Minibinder design against a Corynebacterium DUF2199 domain-containing protein

The binder covered a helix and adjoining loops near the C-terminus of its target, a DUF2199 domain-containing protein from Corynebacterium. This surface mixed exposed tryptophan, methionine and leucine with charged, mostly acidic, side chains. All structures and binding outcomes described here came from computation, not from experiment.

Target sequence: MKPVHYFCPDCDHPHVGIPAIARIYPDIIAEKIHRALPWRLQVGDDVCRVLYPQPRRSFIRANLDIPVIGETEPLQYGLWVELSEQDFTRYQRYERENIPLVLEGRLANEAPEFPGTFDIPVRLVTRPFPLRPLIHPVEDDNDLWRAYDDGLEDWEAQMRLELSVSVIGAKAA

Starting binder, 65 residues: MRRIVFPLEDGRPDPVRHALDRLFRGRELTREPDGSYTVRSRNGVVSARVLAENDDAVLLEVRFP

The two are predicted to dock like this:
């Protein structure tokens, strides 16, 4: 893929590179974080939690790497995964002790331009801390997992990236 | 689905085709019976539909497979 021009939300500069297509929050938290609602939320770069209302819900940031045909680097998605509270406790131990884990979870975002992917089951494989866990498919039949298994043509991956960061040479509306 | 606006250059003939050629980088287009335009990809087609056209711009809606 070719580098694109984009703006990073954490800095005040234009960039040139190949960014991840990233979601800042789990979808449920994105809906709530700027509203005056009686929810207690913990919000961080790698962990989000709903503490109130019950039951508690816990989310971790992970990477979904879609292979790009003829390229060494994938099209990267930065997405959130919901864990059971039991598995979230296991994840917290991994963060402290750097012990490898395989976790089960559910996608907490709709993957951009893959409709119907919110709340699908996923498998997570940890990497040595502080690398984010990798999202792997489970046995399911959907367009996202077909793209994961088969890869994307470079021109399609490029278009997905460019439309997500609004860098195509047409004016933004 | 993503929406994208292509500003028009004065005097250019067939502004929809020009916008599609810019979006798809000159790849071979198929015009479908519903009026959408498709380009083959590995896992299906990428399609574009013209939502609006005026003297200044073409608005396209893009759907991936």
């Amino acid at each position: 893929m070719k580098p694109v021009h984009y703006f990073c939300p954490d800095c005040d500069h234009p960039h040139v590179g190949i960014p991840a297509i990233a979601r800042i929050y789990p979808d449920i938290i994105a809906e709530k974080i700027h509203r005056a609602l009686p929810w207690r939320l913990q919000v961080g770069d790698d962990v989000c939690r709903v503490l109130y209302p019950q039951p508690r819900r816990s989310f971790i940031r992970a990477n979904l790497d879609i292979p790009v045909i003829g390229e060494t680097e994938p099209l990267q998605y930065g997405l959130w995964v919901e864990l059971s509270e039991q598995d979230f406790t296991r994840y917290q131990r991994y963060e402290r002790e750097n012990i490898p884990l395989v976790l089960e979870g559910r996608l907490a975002n709709e993957a951009p331009e893959f409709p119907g992917t919110f709340d699908i089951p996923v498998r997570l494989v940890t990497r040595p801390f502080p690398l984010r866990p990798l999202i792997h498919p489970v046995e399911d039949d959907n367009d996202l997992w077909r793209a994961y298994d088969d890869g994307l043509e470079d021109w399609e991956a490029q278009m997905r990236l460019e439309l997500s960061v609004s860098v195509i040479g047409a004016k933004a509306a | 689905m993503r929406r994208i606006v292509f500003p028009l250059e004065d005097g250019r003939p067939d502004p929809v085709r020009h916008a599609l050629d810019r979006l798809f980088r000159g790849r071979e287009l198929t015009r479908e019976p519903d009026g959408s335009y498709t380009v083959r990809s590995r896992n299906g087609v990428v399609s574009a539909r013209v939502l609006a056209e005026n003297d200044d711009a073409v608005l396209l809606e893009v759907r991936f497979p």

Each round altered the baseline, meaning the best design up to that point. Target residues are marked as such, and all others belong to the binder.

1. Carrying the loop changes R27Q and N43H, the binder was predicted to bind less well than the baseline. R27 had rested on target W155, and N43 had hydrogen-bonded to the backbone of target G151. The variant could not be placed reliably, so its contacts offered no explanation.

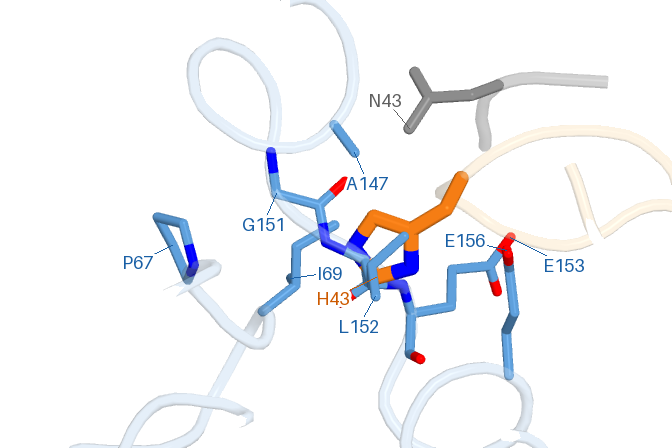
N43H overlaid on the earlier pose near target A147, G151 and E156, with the old side chain gray, the new one orange and target residues blue. Dashes in these pictures mark polar contacts in a single prediction; only those that persist from model to model count as bonds in the text.

2. Introduced into the baseline, R2P, R25H and V46I produced a large predicted gain in binding. In the N-terminal loop, P2 still touched target E113 but gave up the arginine's salt bridge to it and its contact with target L163. Loop residue H25 replaced a salt bridge to target E162 with a hydrogen bond, lay against target Q158 and M159, and probably eased repulsion from target K2. On strand 4, I46 kept target E156 and exchanged target W155 for M159. The binder shifted, losing hydrogen bonds from M1, R42 and N43. Better enclosure of the methionine may have outweighed these losses, though no change was tested alone. All three were carried forward.

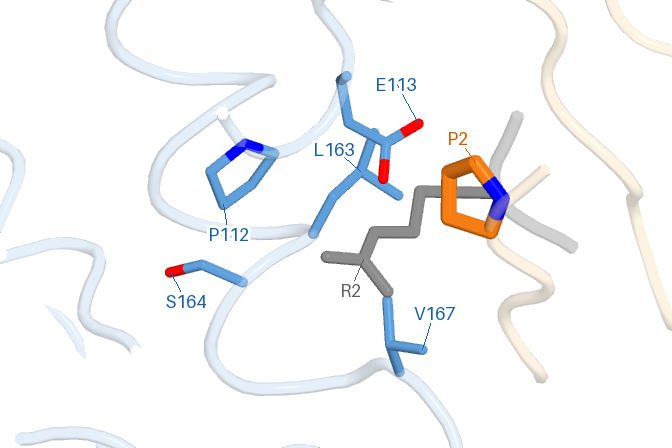
R2P beside target E113 and L163.

3. In simulations of the complex, the R27L and N43F variant bound far less favorably than the baseline. L27 stayed on target W155, and F43 pressed against target D143, R146, A147, L152 and E156, which N43 had only grazed. R42 gained a backbone partner in target G151, but S41 lost its hydrogen bond to target E156, H25 left target M159, and R42 left target I69. A nonpolar ring may have suited this charged patch poorly.

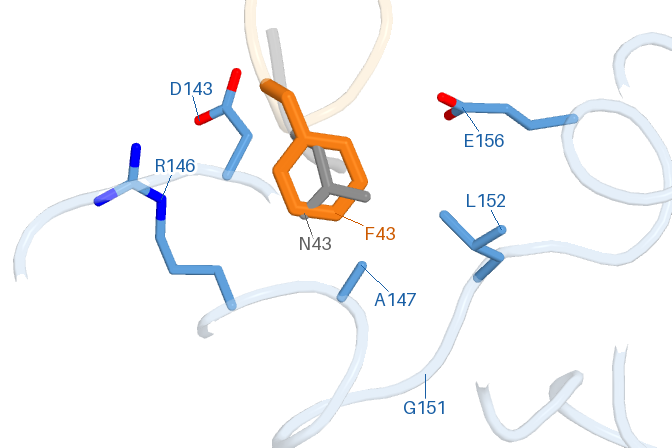
N43F among target D143, R146, A147 and E156.

4. With L23S, R27I and F64K, the binder was severely impaired in predicted binding. L23 in the helix had touched target M159, R27 target W155, and F64 in the C-terminal loop target E113, M159, R160 and L163. No dependable pose emerged, plausibly because polar groups replaced two hydrophobic partners of the methionine.

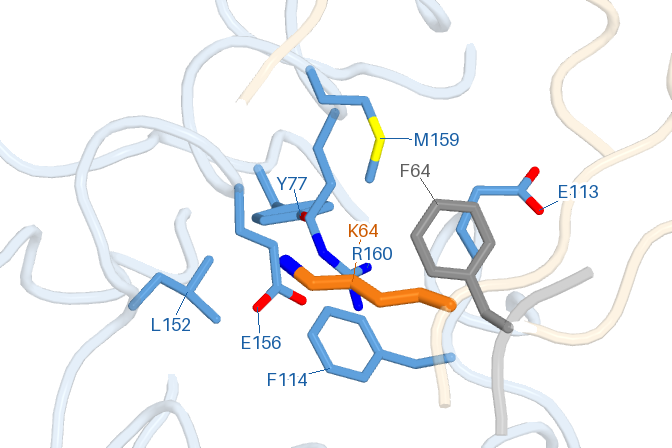
F64K overlaid on the earlier pose near target E113, M159 and R160.

5. Together, M1L, R27A, R40H and F64L caused a large loss in computed binding. M1 and the strand 3 residue R40 had made only marginal contact, so the smaller side chains at 27 and 64 were the likelier causes. The modelled complex was too uncertain to confirm this.

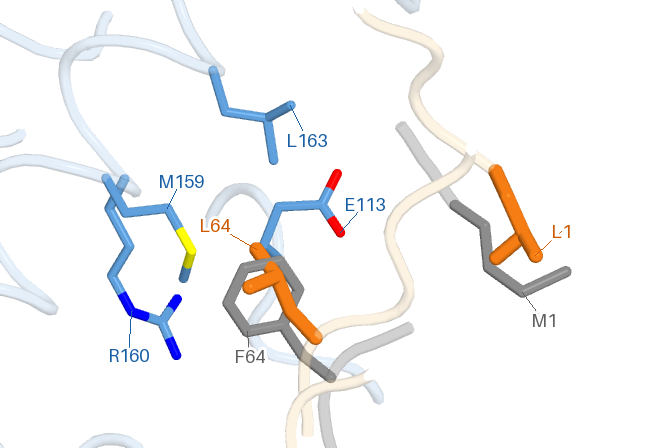
F64L and M1L with target E113, M159, R160 and L163.

6. Modelled with the target, the S41T and I46T variant bound much less favorably than the baseline. S41 on strand 3 had touched target W155 and hydrogen-bonded to target E156, while I46 had met target E156 and M159. The variant found no convincing placement. Threonine may have crowded position 41 or supplied too little hydrophobic surface at 46.

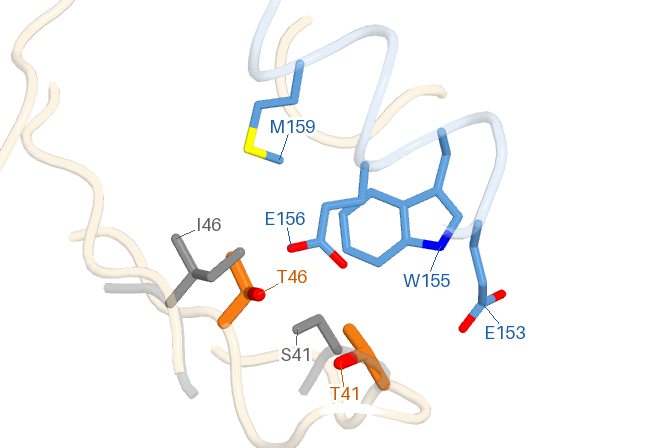
I46T and S41T near target W155, E156 and M159.

7. Carrying R3M, I4M and N43D, the binder was expected to bind far more weakly than the baseline. On strand 1, R3 had been peripheral, while I4 had sat against target L163 and S166. The new contacts could not be established, but D43 may have brought an unwelcome negative charge near target D143 and E156.

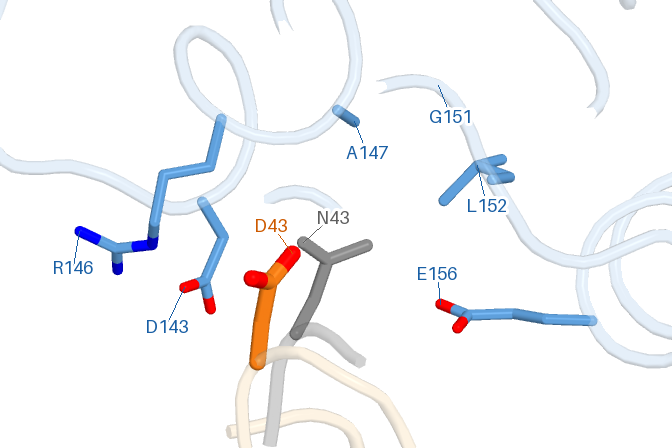
N43D near target D143, R146 and E156.

8. Added to the baseline, R27Q and R40H produced a predicted gain in binding. Q27 lay on target W155 as the arginine had, and position 40 still only brushed that ring. The contacts therefore did not explain the gain. Both changes were kept.

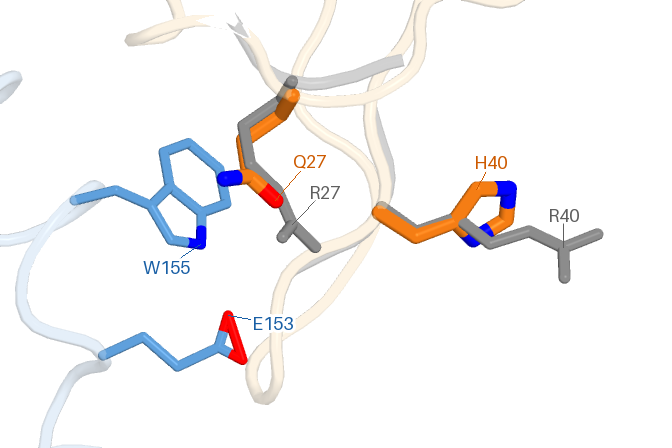
R27Q and R40H beside target E153 and W155.

9. In simulations, the V39I, N43L and F64W variant bound far less favorably than the baseline. V39 on strand 3 had contacted target W155, F64 had spanned target E113, M159, R160 and L163, and N43 had made only light contact. Larger side chains at 39 and 64 may have overfilled occupied space, although no trustworthy pose was available to show it.

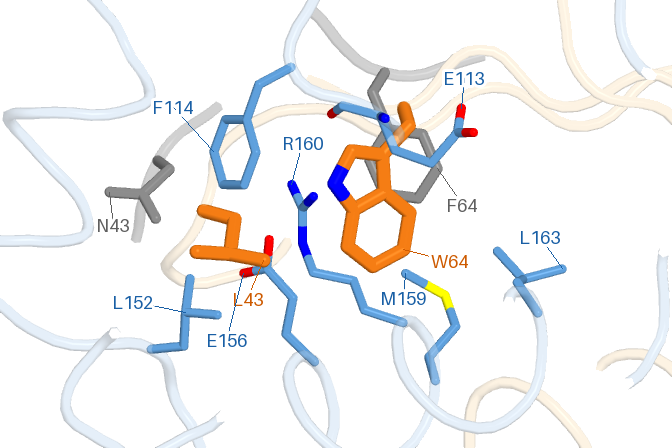
F64W and N43L overlaid on the earlier pose near target E113, L152, M159 and R160.

10. With R22K and Q27L, the binder was greatly impaired in computed binding. In the helix, K22 lost the arginine's faint contact with target E162, while L27 remained on target W155. I46 also reached that tryptophan, and H25 came away from target M159. H25 had done the same in round 3, suggesting that leucine at 27 disturbed the loop.

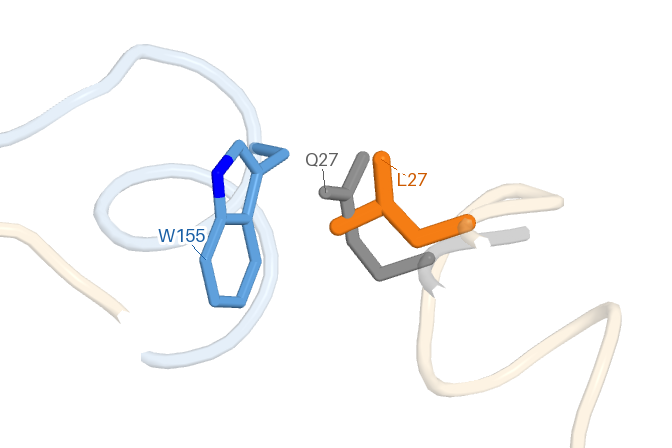
Q27L beside target W155.

11. Introduced together, S41Q and R42H produced a large predicted loss in binding. Q41 retained contact with target W155 but lacked the serine's hydrogen bond to target E156. Loop residue 42 left target I69 and E153 for target D150 and a hydrogen bond to the backbone of target G151. New contacts from I46 to target W155 and from P65 to target D143 apparently did not compensate.

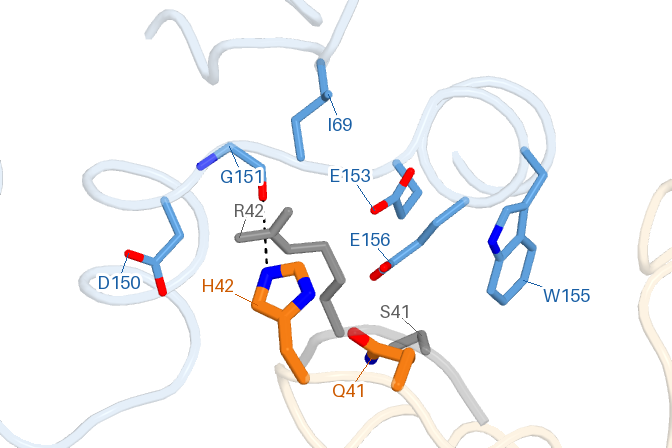
R42H and S41Q with target I69, D150, W155 and E156.

12. In the modelled complex, the R3M, F24A and H25I variant bound much less favorably than the baseline. R3 had only skimmed target A170, but the helix residue F24 and its neighbor H25 had both covered target M159. The variant's position was unresolved. Alanine removed a ring and isoleucine could not hydrogen-bond to target E162, and either loss may have mattered.

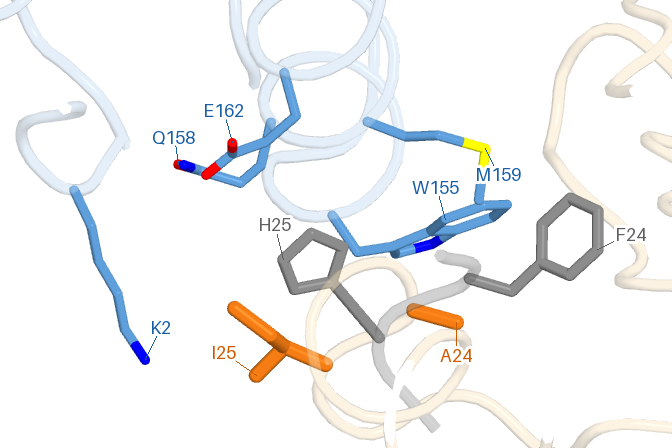
H25I and F24A near target Q158, M159 and E162.

13. Carrying F24I and Q27E, the binder fell far below the baseline in predicted binding. F24 had lain against target M159 and Q27 against target W155, and no reliable pose showed what replaced these contacts. Possible causes were the lost aromatic contact with methionine and an added negative charge facing an acidic surface.

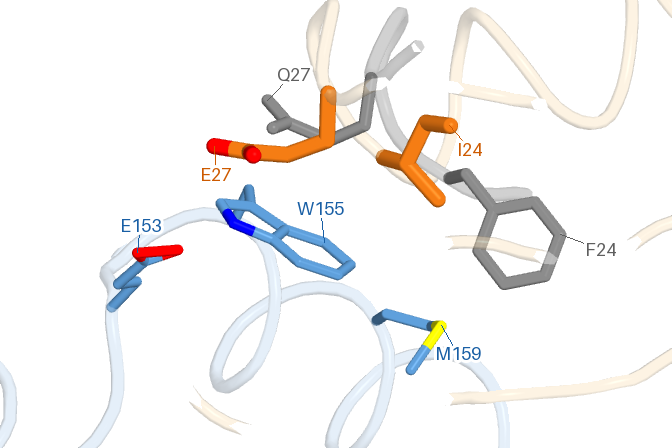
F24I and Q27E overlaid on the earlier pose near target E153, W155 and M159.

14. Applied to the baseline, R3Y, L23A, Q27E and F64I brought a large drop in computed binding. L23 and F64 had both contacted target M159, so shrinking them probably thinned the hydrophobic center of the interface. With four changes and an uncertain placement, the cause could not be isolated.

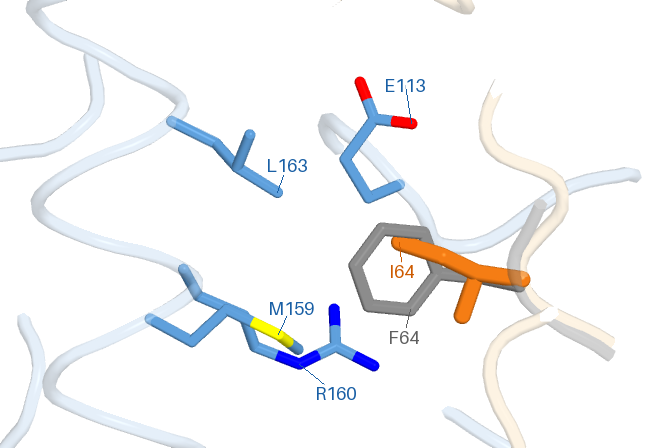
F64I overlaid on the earlier pose near target E113, M159, R160 and L163.

15. In simulations, the M1F, R3E and F64L variant bound far less favorably than the baseline. Position 1 made no lasting contact before or after. Strand 1 engaged the target's tail: E3 and V5 formed backbone hydrogen bonds with target A173 and K171, respectively, and I4 and F6 met target A170. However, I4 left target S166, and L64 lacked the phenylalanine's contact with target L163. Pairing with the tail seemed a poor substitute for that packing.

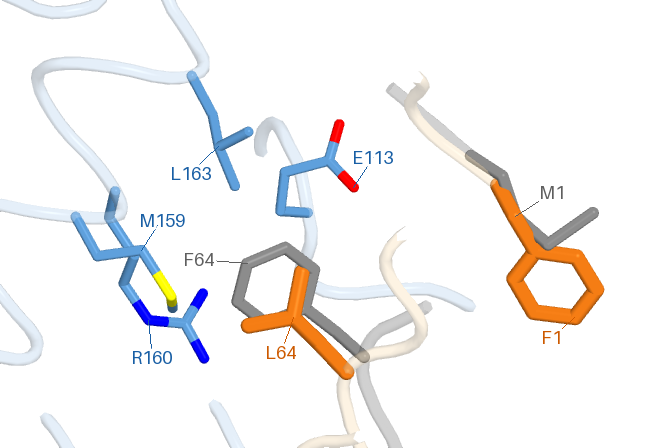
F64L and M1F with target E113, M159, R160 and L163.

16. With F6Y, E28P, H40R and N43H, the binder was improved over the baseline in predicted binding. Positions 6 on strand 1 and 28 in a loop had no persistent target contact before or after, and the restored R40 merely brushed target W155. H43 turned the asparagine's glancing contacts into packing against target R146, A147 and D150, with a hydrogen bond to the backbone of target G151. Its polar ring plausibly suited this patch, though it was not tested alone. All four changes were kept.

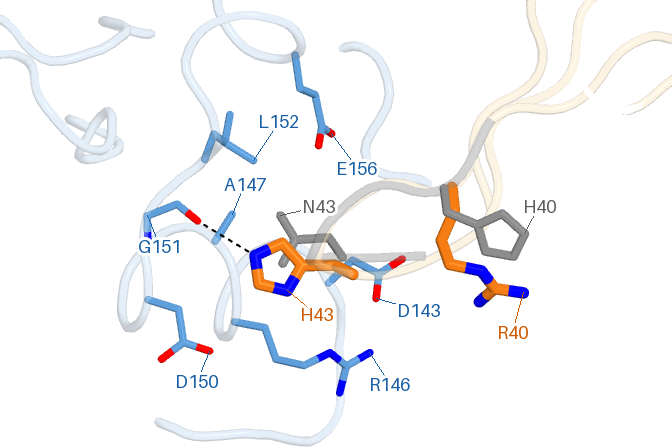
N43H and H40R with target R146, A147, D150, G151 and W155.

The round 16 design was the best overall, with a confidently modelled interface and far better predicted binding than the start. Its net changes were R2P, F6Y, R25H, R27Q, E28P, N43H and V46I. These included the pair rejected in round 1, whose value apparently depended on the surrounding sequence and pose.

Final sequence: MPRIVYPLEDGRPDPVRHALDRLFHGQPLTREPDGSYTVRSRHGVISARVLAENDDAVLLEVRFP

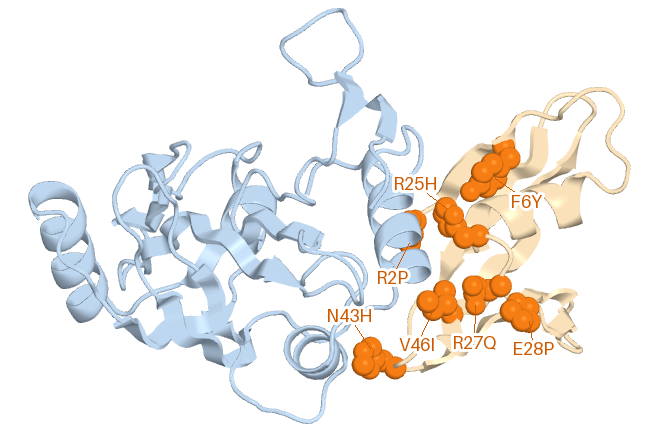
The whole final complex, with the target pale blue, the binder pale orange and side chains that differ from the start shown as orange spheres.

The predictions favored a hydrophobic cover over target M159 and L163, supplied by I4, L23, F24, I46, V62 and F64. Every variant that replaced L23, F24 or F64 fared much worse, though always alongside other changes. Target W155 was met by V39, S41 and the neutral, polar Q27. Around this center, the predictions favored compact hydrogen-bonding side chains: H25 for target E162, S41 for target E156 and, in the final setting, H43 for the backbone of target G151. They argued against combinations with aliphatic or acidic residues at 27, nonpolar or acidic residues at 43, or larger residues at 41, and against gaining peripheral contacts at the expense of central ones.